Q: The target is a YgjP-like metallopeptidase domain-containing protein from a Candidatus Saganbacteria bacterium: MFFGSHLNLLPCGGEHYSSYFKTPLLRMTRKQAKQLIPQRVEHYAKLYNINYNKIKITSAKKRWGSCSARGNLNFSWRLVLTPPEIIDYVVIHELCHVVHHNHSKRFWALVAQICPNYKACRKWLRKSA

The starting minibinder has 65 residues: MSVEEEVRELIRRLDRGEDPEETLERIREIFRRYSREEARRIARRALRGFDNPMLGAYLKHIIEQ

Co-folded model of the target and the binder:
Amino acid sequence: MFFGSHLNLLPCGGEHYSSYFKTPLLRMTRKQAKQLIPQRVEHYAKLYNINYNKIKITSAKKRWGSCSARGNLNFSWRLVLTPPEIIDYVVIHELCHVVHHNHSKRFWALVAQICPNYKACRKWLRKSA
Amino acid sequence: MSVEEEVRELIRRLDRGEDPEETLERIREIFRRYSREEARRIARRALRGFDNPMLGAYLKHIIEQ
Repeated sequence: MFFGSHLNLLPCGGEHYSSYFKTPLLRMTRKQAKQLIPQRVEHYAKLYNINYNKIKITSAKKRWGSCSARGNLNFSWRLVLTPPEIIDYVVIHELCHVVHHNHSKRFWALVAQICPNYKACRKWLRKSA
Repeated sequence: MSVEEEVRELIRRLDRGEDPEETLERIREIFRRYSREEARRIARRALRGFDNPMLGAYLKHIIEQ
């Protein structure tokens, strides 16, 4: 189990997050969301051989992301205003829906494989300020 | 204007997507003046009446920094 002992808010996938989230990128606008989010999707999709159809960055206020039955991925640009590990968790969550359409045990097993700290990310997202 | 009212106005701007980086920085500046616990209380009061769960996530992120 690759990152199971680090279940706090550590980055998913083992990459060094500083190269992706330099200070200017942490203040990202809608334009920068269109660059960053697809980059994270492609990173995990390639690494785990998940074949999504297309990515769209939306202005949604109530959903961080979604995945259609065809594998069309949607993400709110507002996602880039959250911590880097949360950005990656949401990306991974929607990518896993390409493979498993509901929140089955198999879906969560795949999420756990890619994002060992997913439970901490879910907890963070579930609780408001 | 009270701190709660000031934060609430900034939250409205954030909800509308208006100047999000500047708006978040202004909220961050305000919250630096308070302990984490008091900032959480201010955030909870200012968030009353908004039906946008993303707003709470943004304020939580700021407070945790």

Where do they meet?

A: The binder's fourth helix lies against target Trp64, Arg78, Leu81 and Trp124. Its second helix meets target Trp77 and residues 27 to 29, while its Asp15 and Asp51 pair with target Lys61 and Lys62. All structures and outcomes here are computed, not measured. Each variant carries mutations in the binder and is compared with the parent, the best design so far.

Q: What does His61 to Asn do, in the fourth helix?

A: Predicted affinity increases, and this becomes the parent. Asn keeps histidine's packing against target Thr82, Pro83 and Trp124 and adds a hydrogen bond to the Leu81 backbone, a plausible source of the gain.

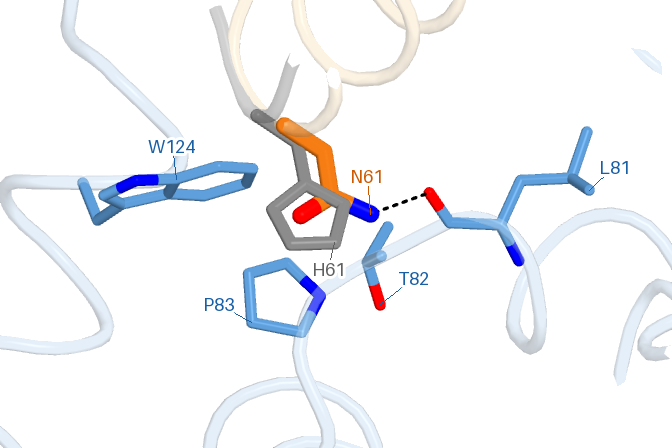
His61 to Asn beside target Leu81, Thr82, Pro83 and Trp124, with the old side chain gray, the new orange and target residues blue. Here and below, any dashes link polar atoms that lie close in one sampled model; the text counts only contacts that most of the models share.

Q: And Glu21 to Ile, in the second helix, with Asn52 to Trp, in a loop?

A: The pair ranks far worse, with no reliable pose. Glu21 lay against target Arg27 and Thr29, and Asn52 hydrogen-bonded to the target's Lys61 backbone. Hydrophobic replacements may suit these polar surroundings poorly, but neither is isolated.

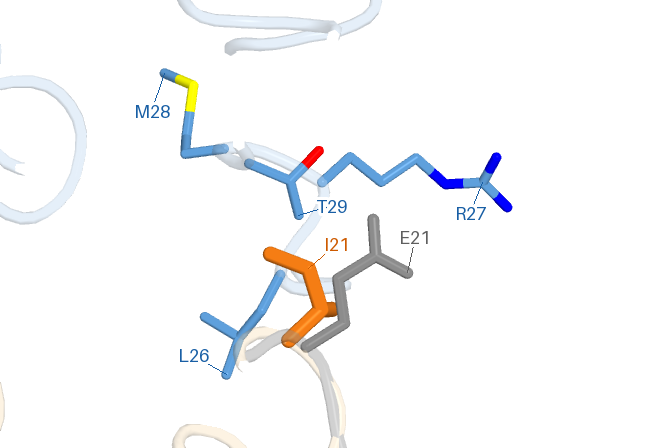
Glu21 to Ile, overlaid on the parent's pose, near target Arg27, Met28 and Thr29.

Q: Met54 to Gln, in the fourth helix?

A: The calculation strongly disfavors it and cannot place the binder confidently. Methionine nestles among target residues 61 to 64 and Arg78; in this parent, a polar amide apparently cannot replace that packing.

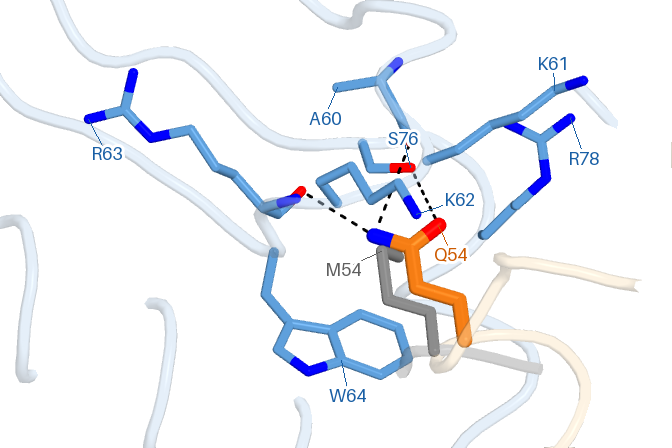
Met54 to Gln amid target Lys61, Arg63, Trp64 and Arg78.

Q: Glu64 to Asp, near that helix's end?

A: It is expected to be a weaker binder, and its pose is uncertain. Glu64 hydrogen-bonds to target Trp124. Aspartate keeps the charge but, one carbon shorter, may not reach.

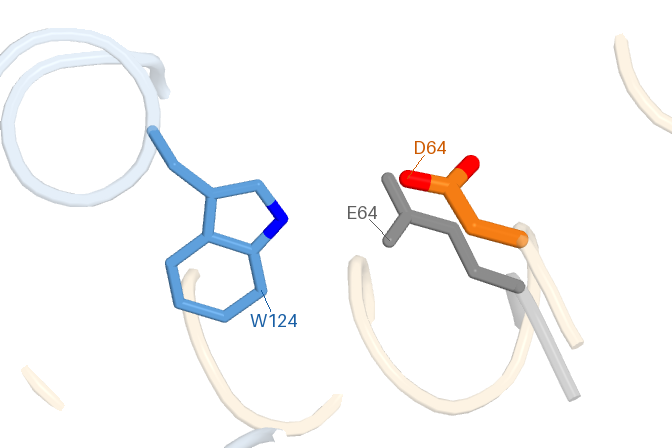
Glu64 to Asp beside target Trp124.

Q: Glu64 to His instead?

A: Predicted affinity decreases sharply, again without a dependable pose. Histidine can hydrogen-bond, but its ring may not reproduce glutamate's geometry at target Trp124.

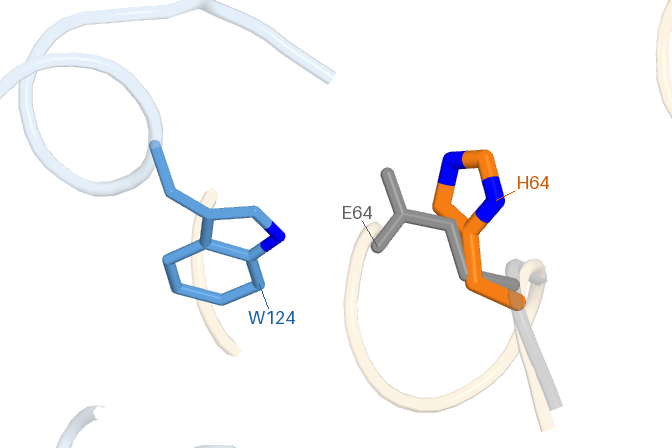
Glu64 to His, overlaid on the parent's pose, beside target Trp124.

Q: What about Leu47 to Trp, Asp51 to Gln, Met54 to Gln and Tyr58 to Trp together?

A: This variant is far inferior by the score, and no clear pose emerges. It removes the charge that paired with target Lys62, enlarges a side chain grazing target Ala129, and puts a bigger ring where Tyr58 met target Trp64 and Leu81. Gln54 was already disfavored alone, so the other mutations cannot be judged.

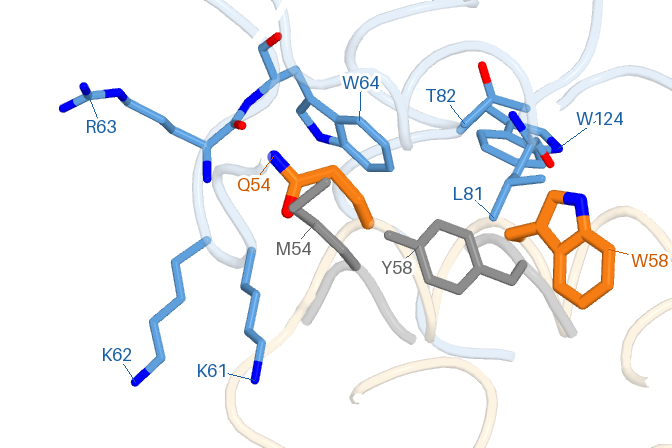
Met54 to Gln and Tyr58 to Trp, overlaid on the parent's pose, near target Arg63, Trp64 and Leu81.

Q: Asp15 to Leu, in the first helix?

A: It ranks worse, with its placement in doubt. Asp15 forms a salt bridge with target Lys61 and a backbone hydrogen bond to target Arg78. Leucine cannot pair with a charge, which probably explains the loss.

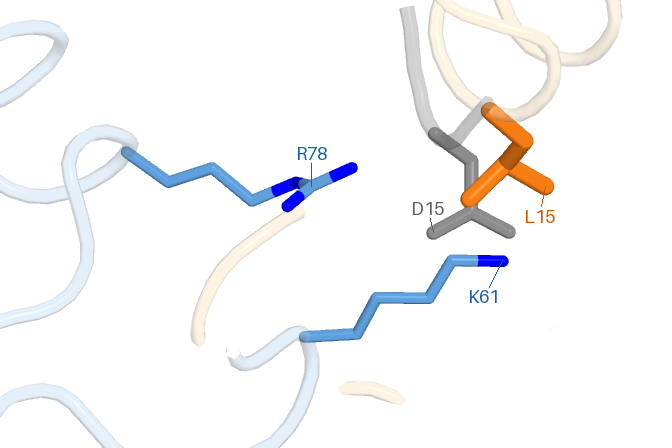
Asp15 to Leu, overlaid on the parent's pose, near target Lys61 and Arg78.

Q: Leu47 to Val, in the third helix?

A: Predicted affinity decreases. Leucine only brushed target Ala129, and valine makes no lasting target contact. Binder Asn52 loses its hydrogen bond while other contacts appear, so the cause is unclear; valine's lower helix propensity might contribute.

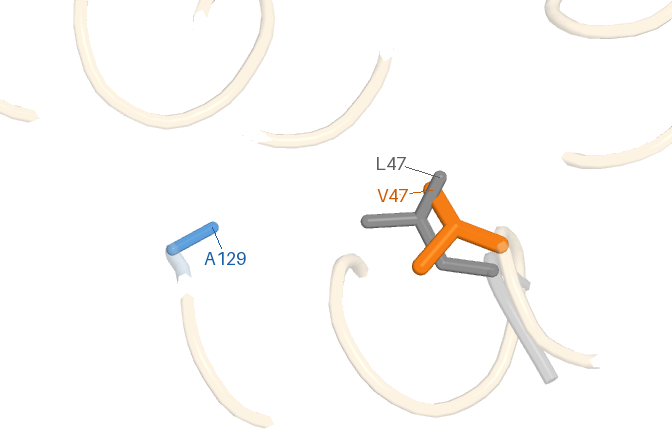
Leu47 to Val near target Ala129.

Q: Asp15 to Gln with Glu21 to Leu?

A: The calculation heavily disfavors them and settles on no trustworthy pose. Two negative charges vanish, one paired with target Lys61, the other near target Arg27. This fits a need for an acid at binder position 15, without separating the two effects.

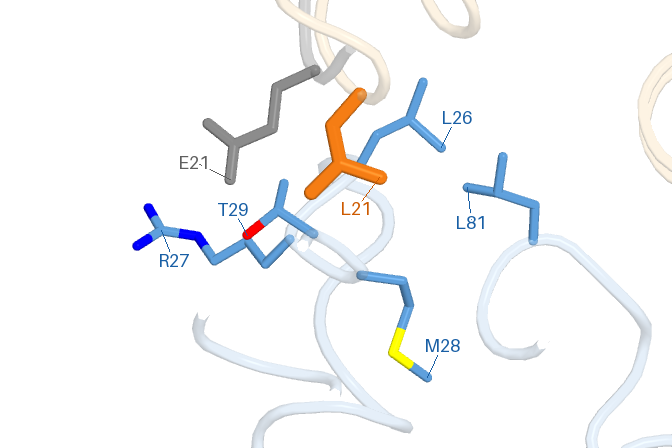
Glu21 to Leu, overlaid on the parent's pose, near target Arg27, Met28 and Thr29.

Q: Lys60 to Arg, in the fourth helix?

A: This is expected to be a stronger binder and is carried forward. Both side chains hydrogen-bond to the backbone of target Trp124 and Lys127, while some packing moves from target Ala129 to Lys127. Arginine's broad guanidinium group may engage those carbonyls better.

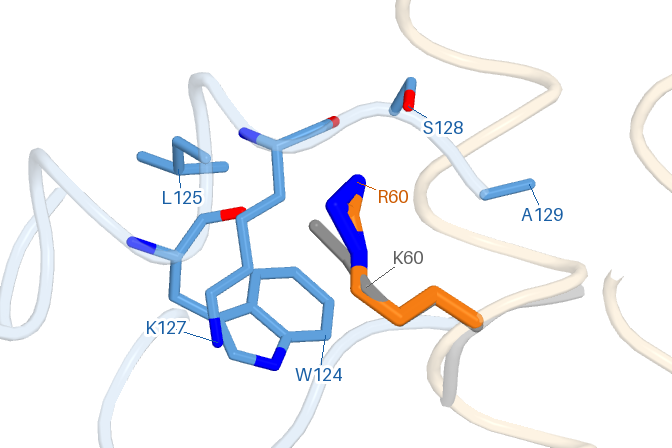
Lys60 to Arg beside target Trp124, Lys127 and Ala129.

Q: Glu64 to Tyr?

A: It ranks far worse, and the pose is unreliable. Like Asp and His, tyrosine seems a poor substitute for the long, flexible acid that hydrogen-bonds to target Trp124.

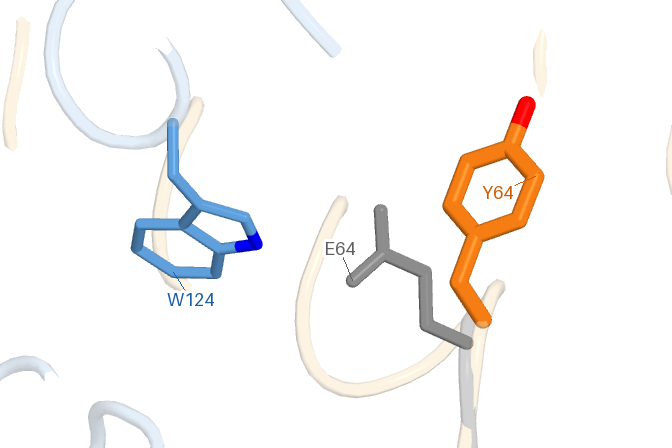
Glu64 to Tyr beside target Trp124.

Q: How about Glu21 to Asp, Met54 to Phe, Arg60 to Tyr and Glu64 to Val?

A: The combination is inferior by the score. In a shifted pose, Asp21 gains hydrogen bonds to target Met28 and Thr29, and Phe54 fills roughly methionine's place. But Tyr60 moves to target Thr82 and Pro83, and Val64 loses touch with the target. Giving up their hydrogen bonds around target Trp124 may outweigh the gains.

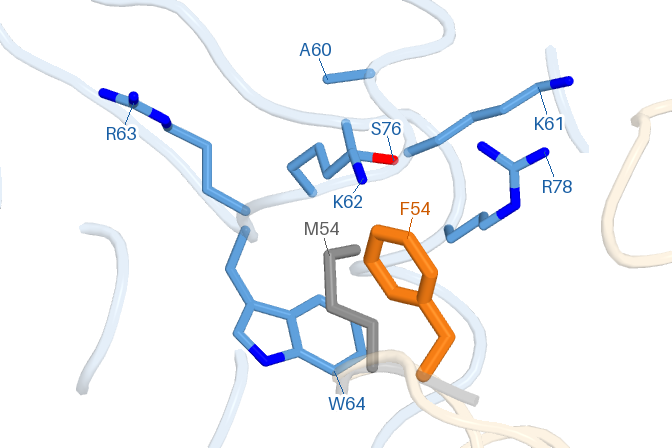
Met54 to Phe among target Ala60, Lys61, Trp64, Ser76 and Arg78.

Q: Glu21 to Gln by itself?

A: The calculation favors it, making it the new parent. Glutamate rested on target Thr29; the neutral amide hydrogen-bonds to target Gln32. The pose also shifts, bringing binder Pro20 onto target Leu81, so the benefit may extend beyond one bond.

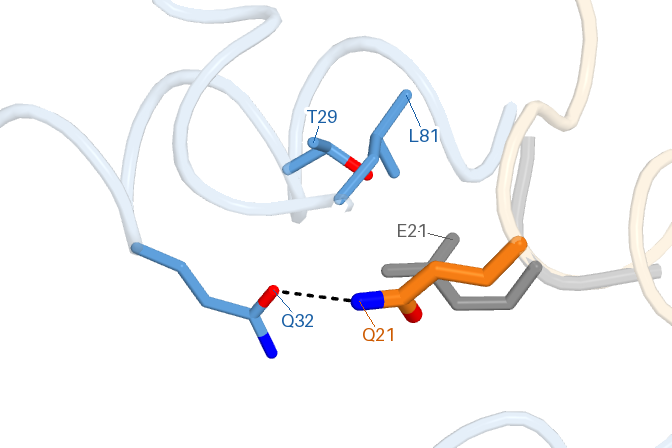
Glu21 to Gln, with the old binder overlaid on the new pose, near target Thr29, Gln32 and Leu81.

Q: And Met54 to Gln on this parent?

A: Predicted affinity again decreases steeply, leaving no convincing pose. Methionine's packing against target Lys61, Arg63, Trp64 and Arg78 still seems hard to replace through this mutation alone.

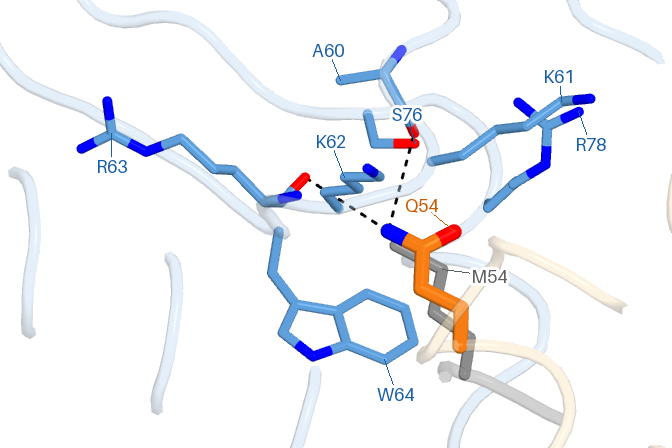
Met54 to Gln near target Lys61, Arg63, Trp64 and Arg78.

Q: What if Met54 to Gln comes with Gly17 to Asp, Ala57 to Pro and Tyr58 to Ile?

A: This variant ranks better and becomes the parent. The pose shifts, and Gln54 hydrogen-bonds to target Ser76, Arg78 and the backbone of Ala60 and Arg63. In its loop, Asp17 forms salt bridges with target Arg30 and Arg78, which glycine could not. Pro57 packs against target Trp64 and Trp124, which alanine only skimmed. Ile58 gives up tyrosine's hydrogen bond to target Arg78 but still contacts Trp64 and Leu81.

Its smaller size may let Gln54 settle among polar partners. No single mutation can be credited, but one that is disfavored alone can belong to a favored set.

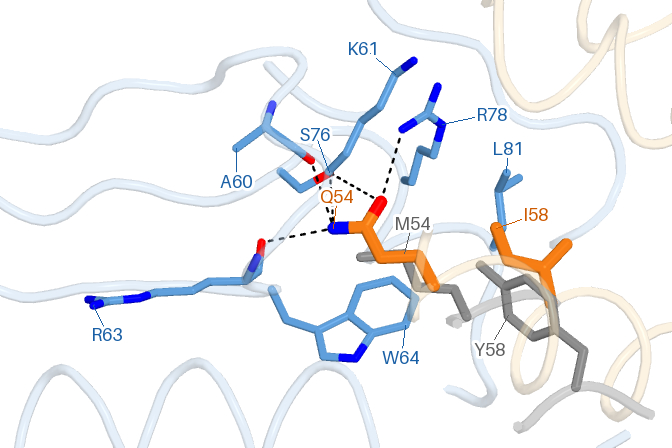
Met54 to Gln and Tyr58 to Ile against target Trp64, Ser76, Arg78 and Leu81.

Q: Arg36 to Leu, in the third helix?

A: Predicted affinity is essentially unchanged, so the parent stays. Neither side chain makes steady contact with the target.

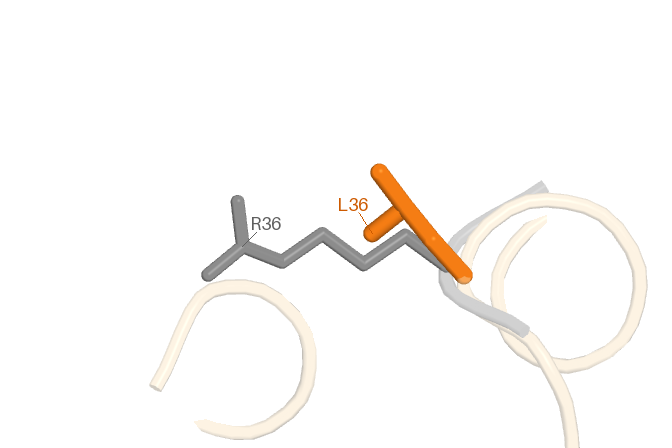
Arg36 to Leu, with no target residue close enough to draw.

Q: Asn52 to Leu?

A: It ranks about level with the parent and is not kept. Asparagine's contact with target Lys61 disappears, as does binder Glu64's hydrogen bond, while binder Gln21 gains one to the target's Met28 backbone. These changes may offset each other.

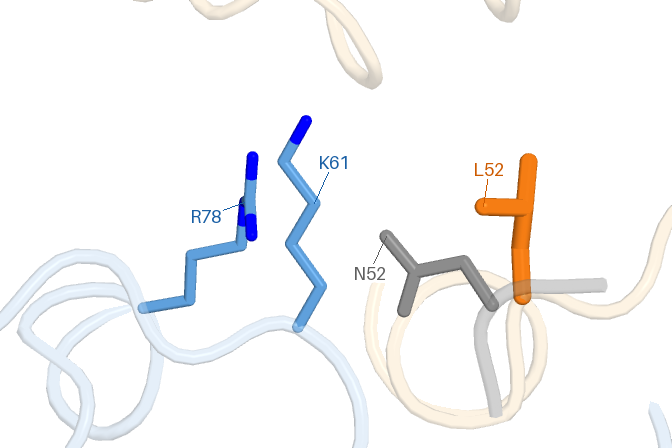
Asn52 to Leu near target Lys61 and Arg78.

Q: Glu6 to Gln, in the first helix, with Pro20 to Val, in the second?

A: The pair is superior by the score and is kept. Position 6 stays off the interface, and valine packs against target Trp77 as proline did. Binder Gln21 gains a hydrogen bond to the target's Met28 backbone, but the contacts do not clearly explain the improvement or assign it to either mutation.

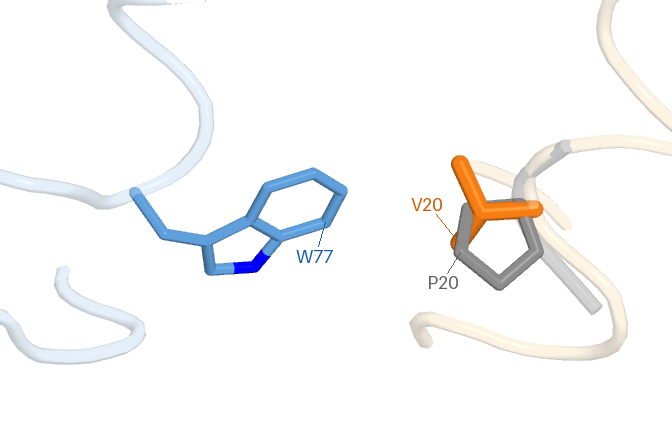
Pro20 to Val beside target Trp77.

Q: Which design is best overall?

A: That last variant, which ranks far better than the start and has a confidently predicted interface: MSVEEQVRELIRRLDRDEDVQETLERIREIFRRYSREEARRIARRALRGFDNPQLGPILRNIIEQ

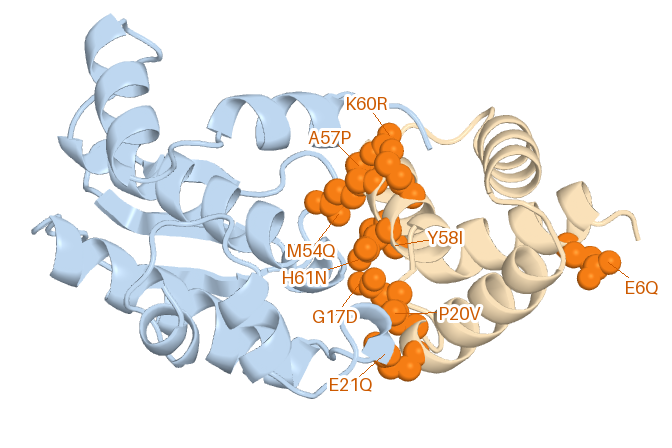
The final complex, with the target pale blue, the binder pale orange and side chains that differ from the start as orange spheres.

Q: What does this target want from a binder?

A: The predictions favor acids facing its basic residues: binder Asp15 at target Lys61, Asp17 at Arg30 and Arg78, and Asp51 at Lys62. They favor compact nonpolar side chains on its hydrophobic surfaces, with binder Val20 on target Trp77, and Pro57 and Ile58 around Trp64, Leu81 and Trp124, though these arrived in combinations.

Single mutations give the clearest support, favoring hydrogen bonders: binder Gln21 near target Met28, Arg60 and Asn61 at exposed target backbone, and Glu64 at target Trp124. The calculations disfavor removing the acid at binder position 15, shortening Leu47 to Val, and replacing Glu64 with a shorter or aromatic residue. At position 54 they prefer methionine to glutamine as a lone change, and favor glutamine only alongside Asp17, Pro57 and Ile58.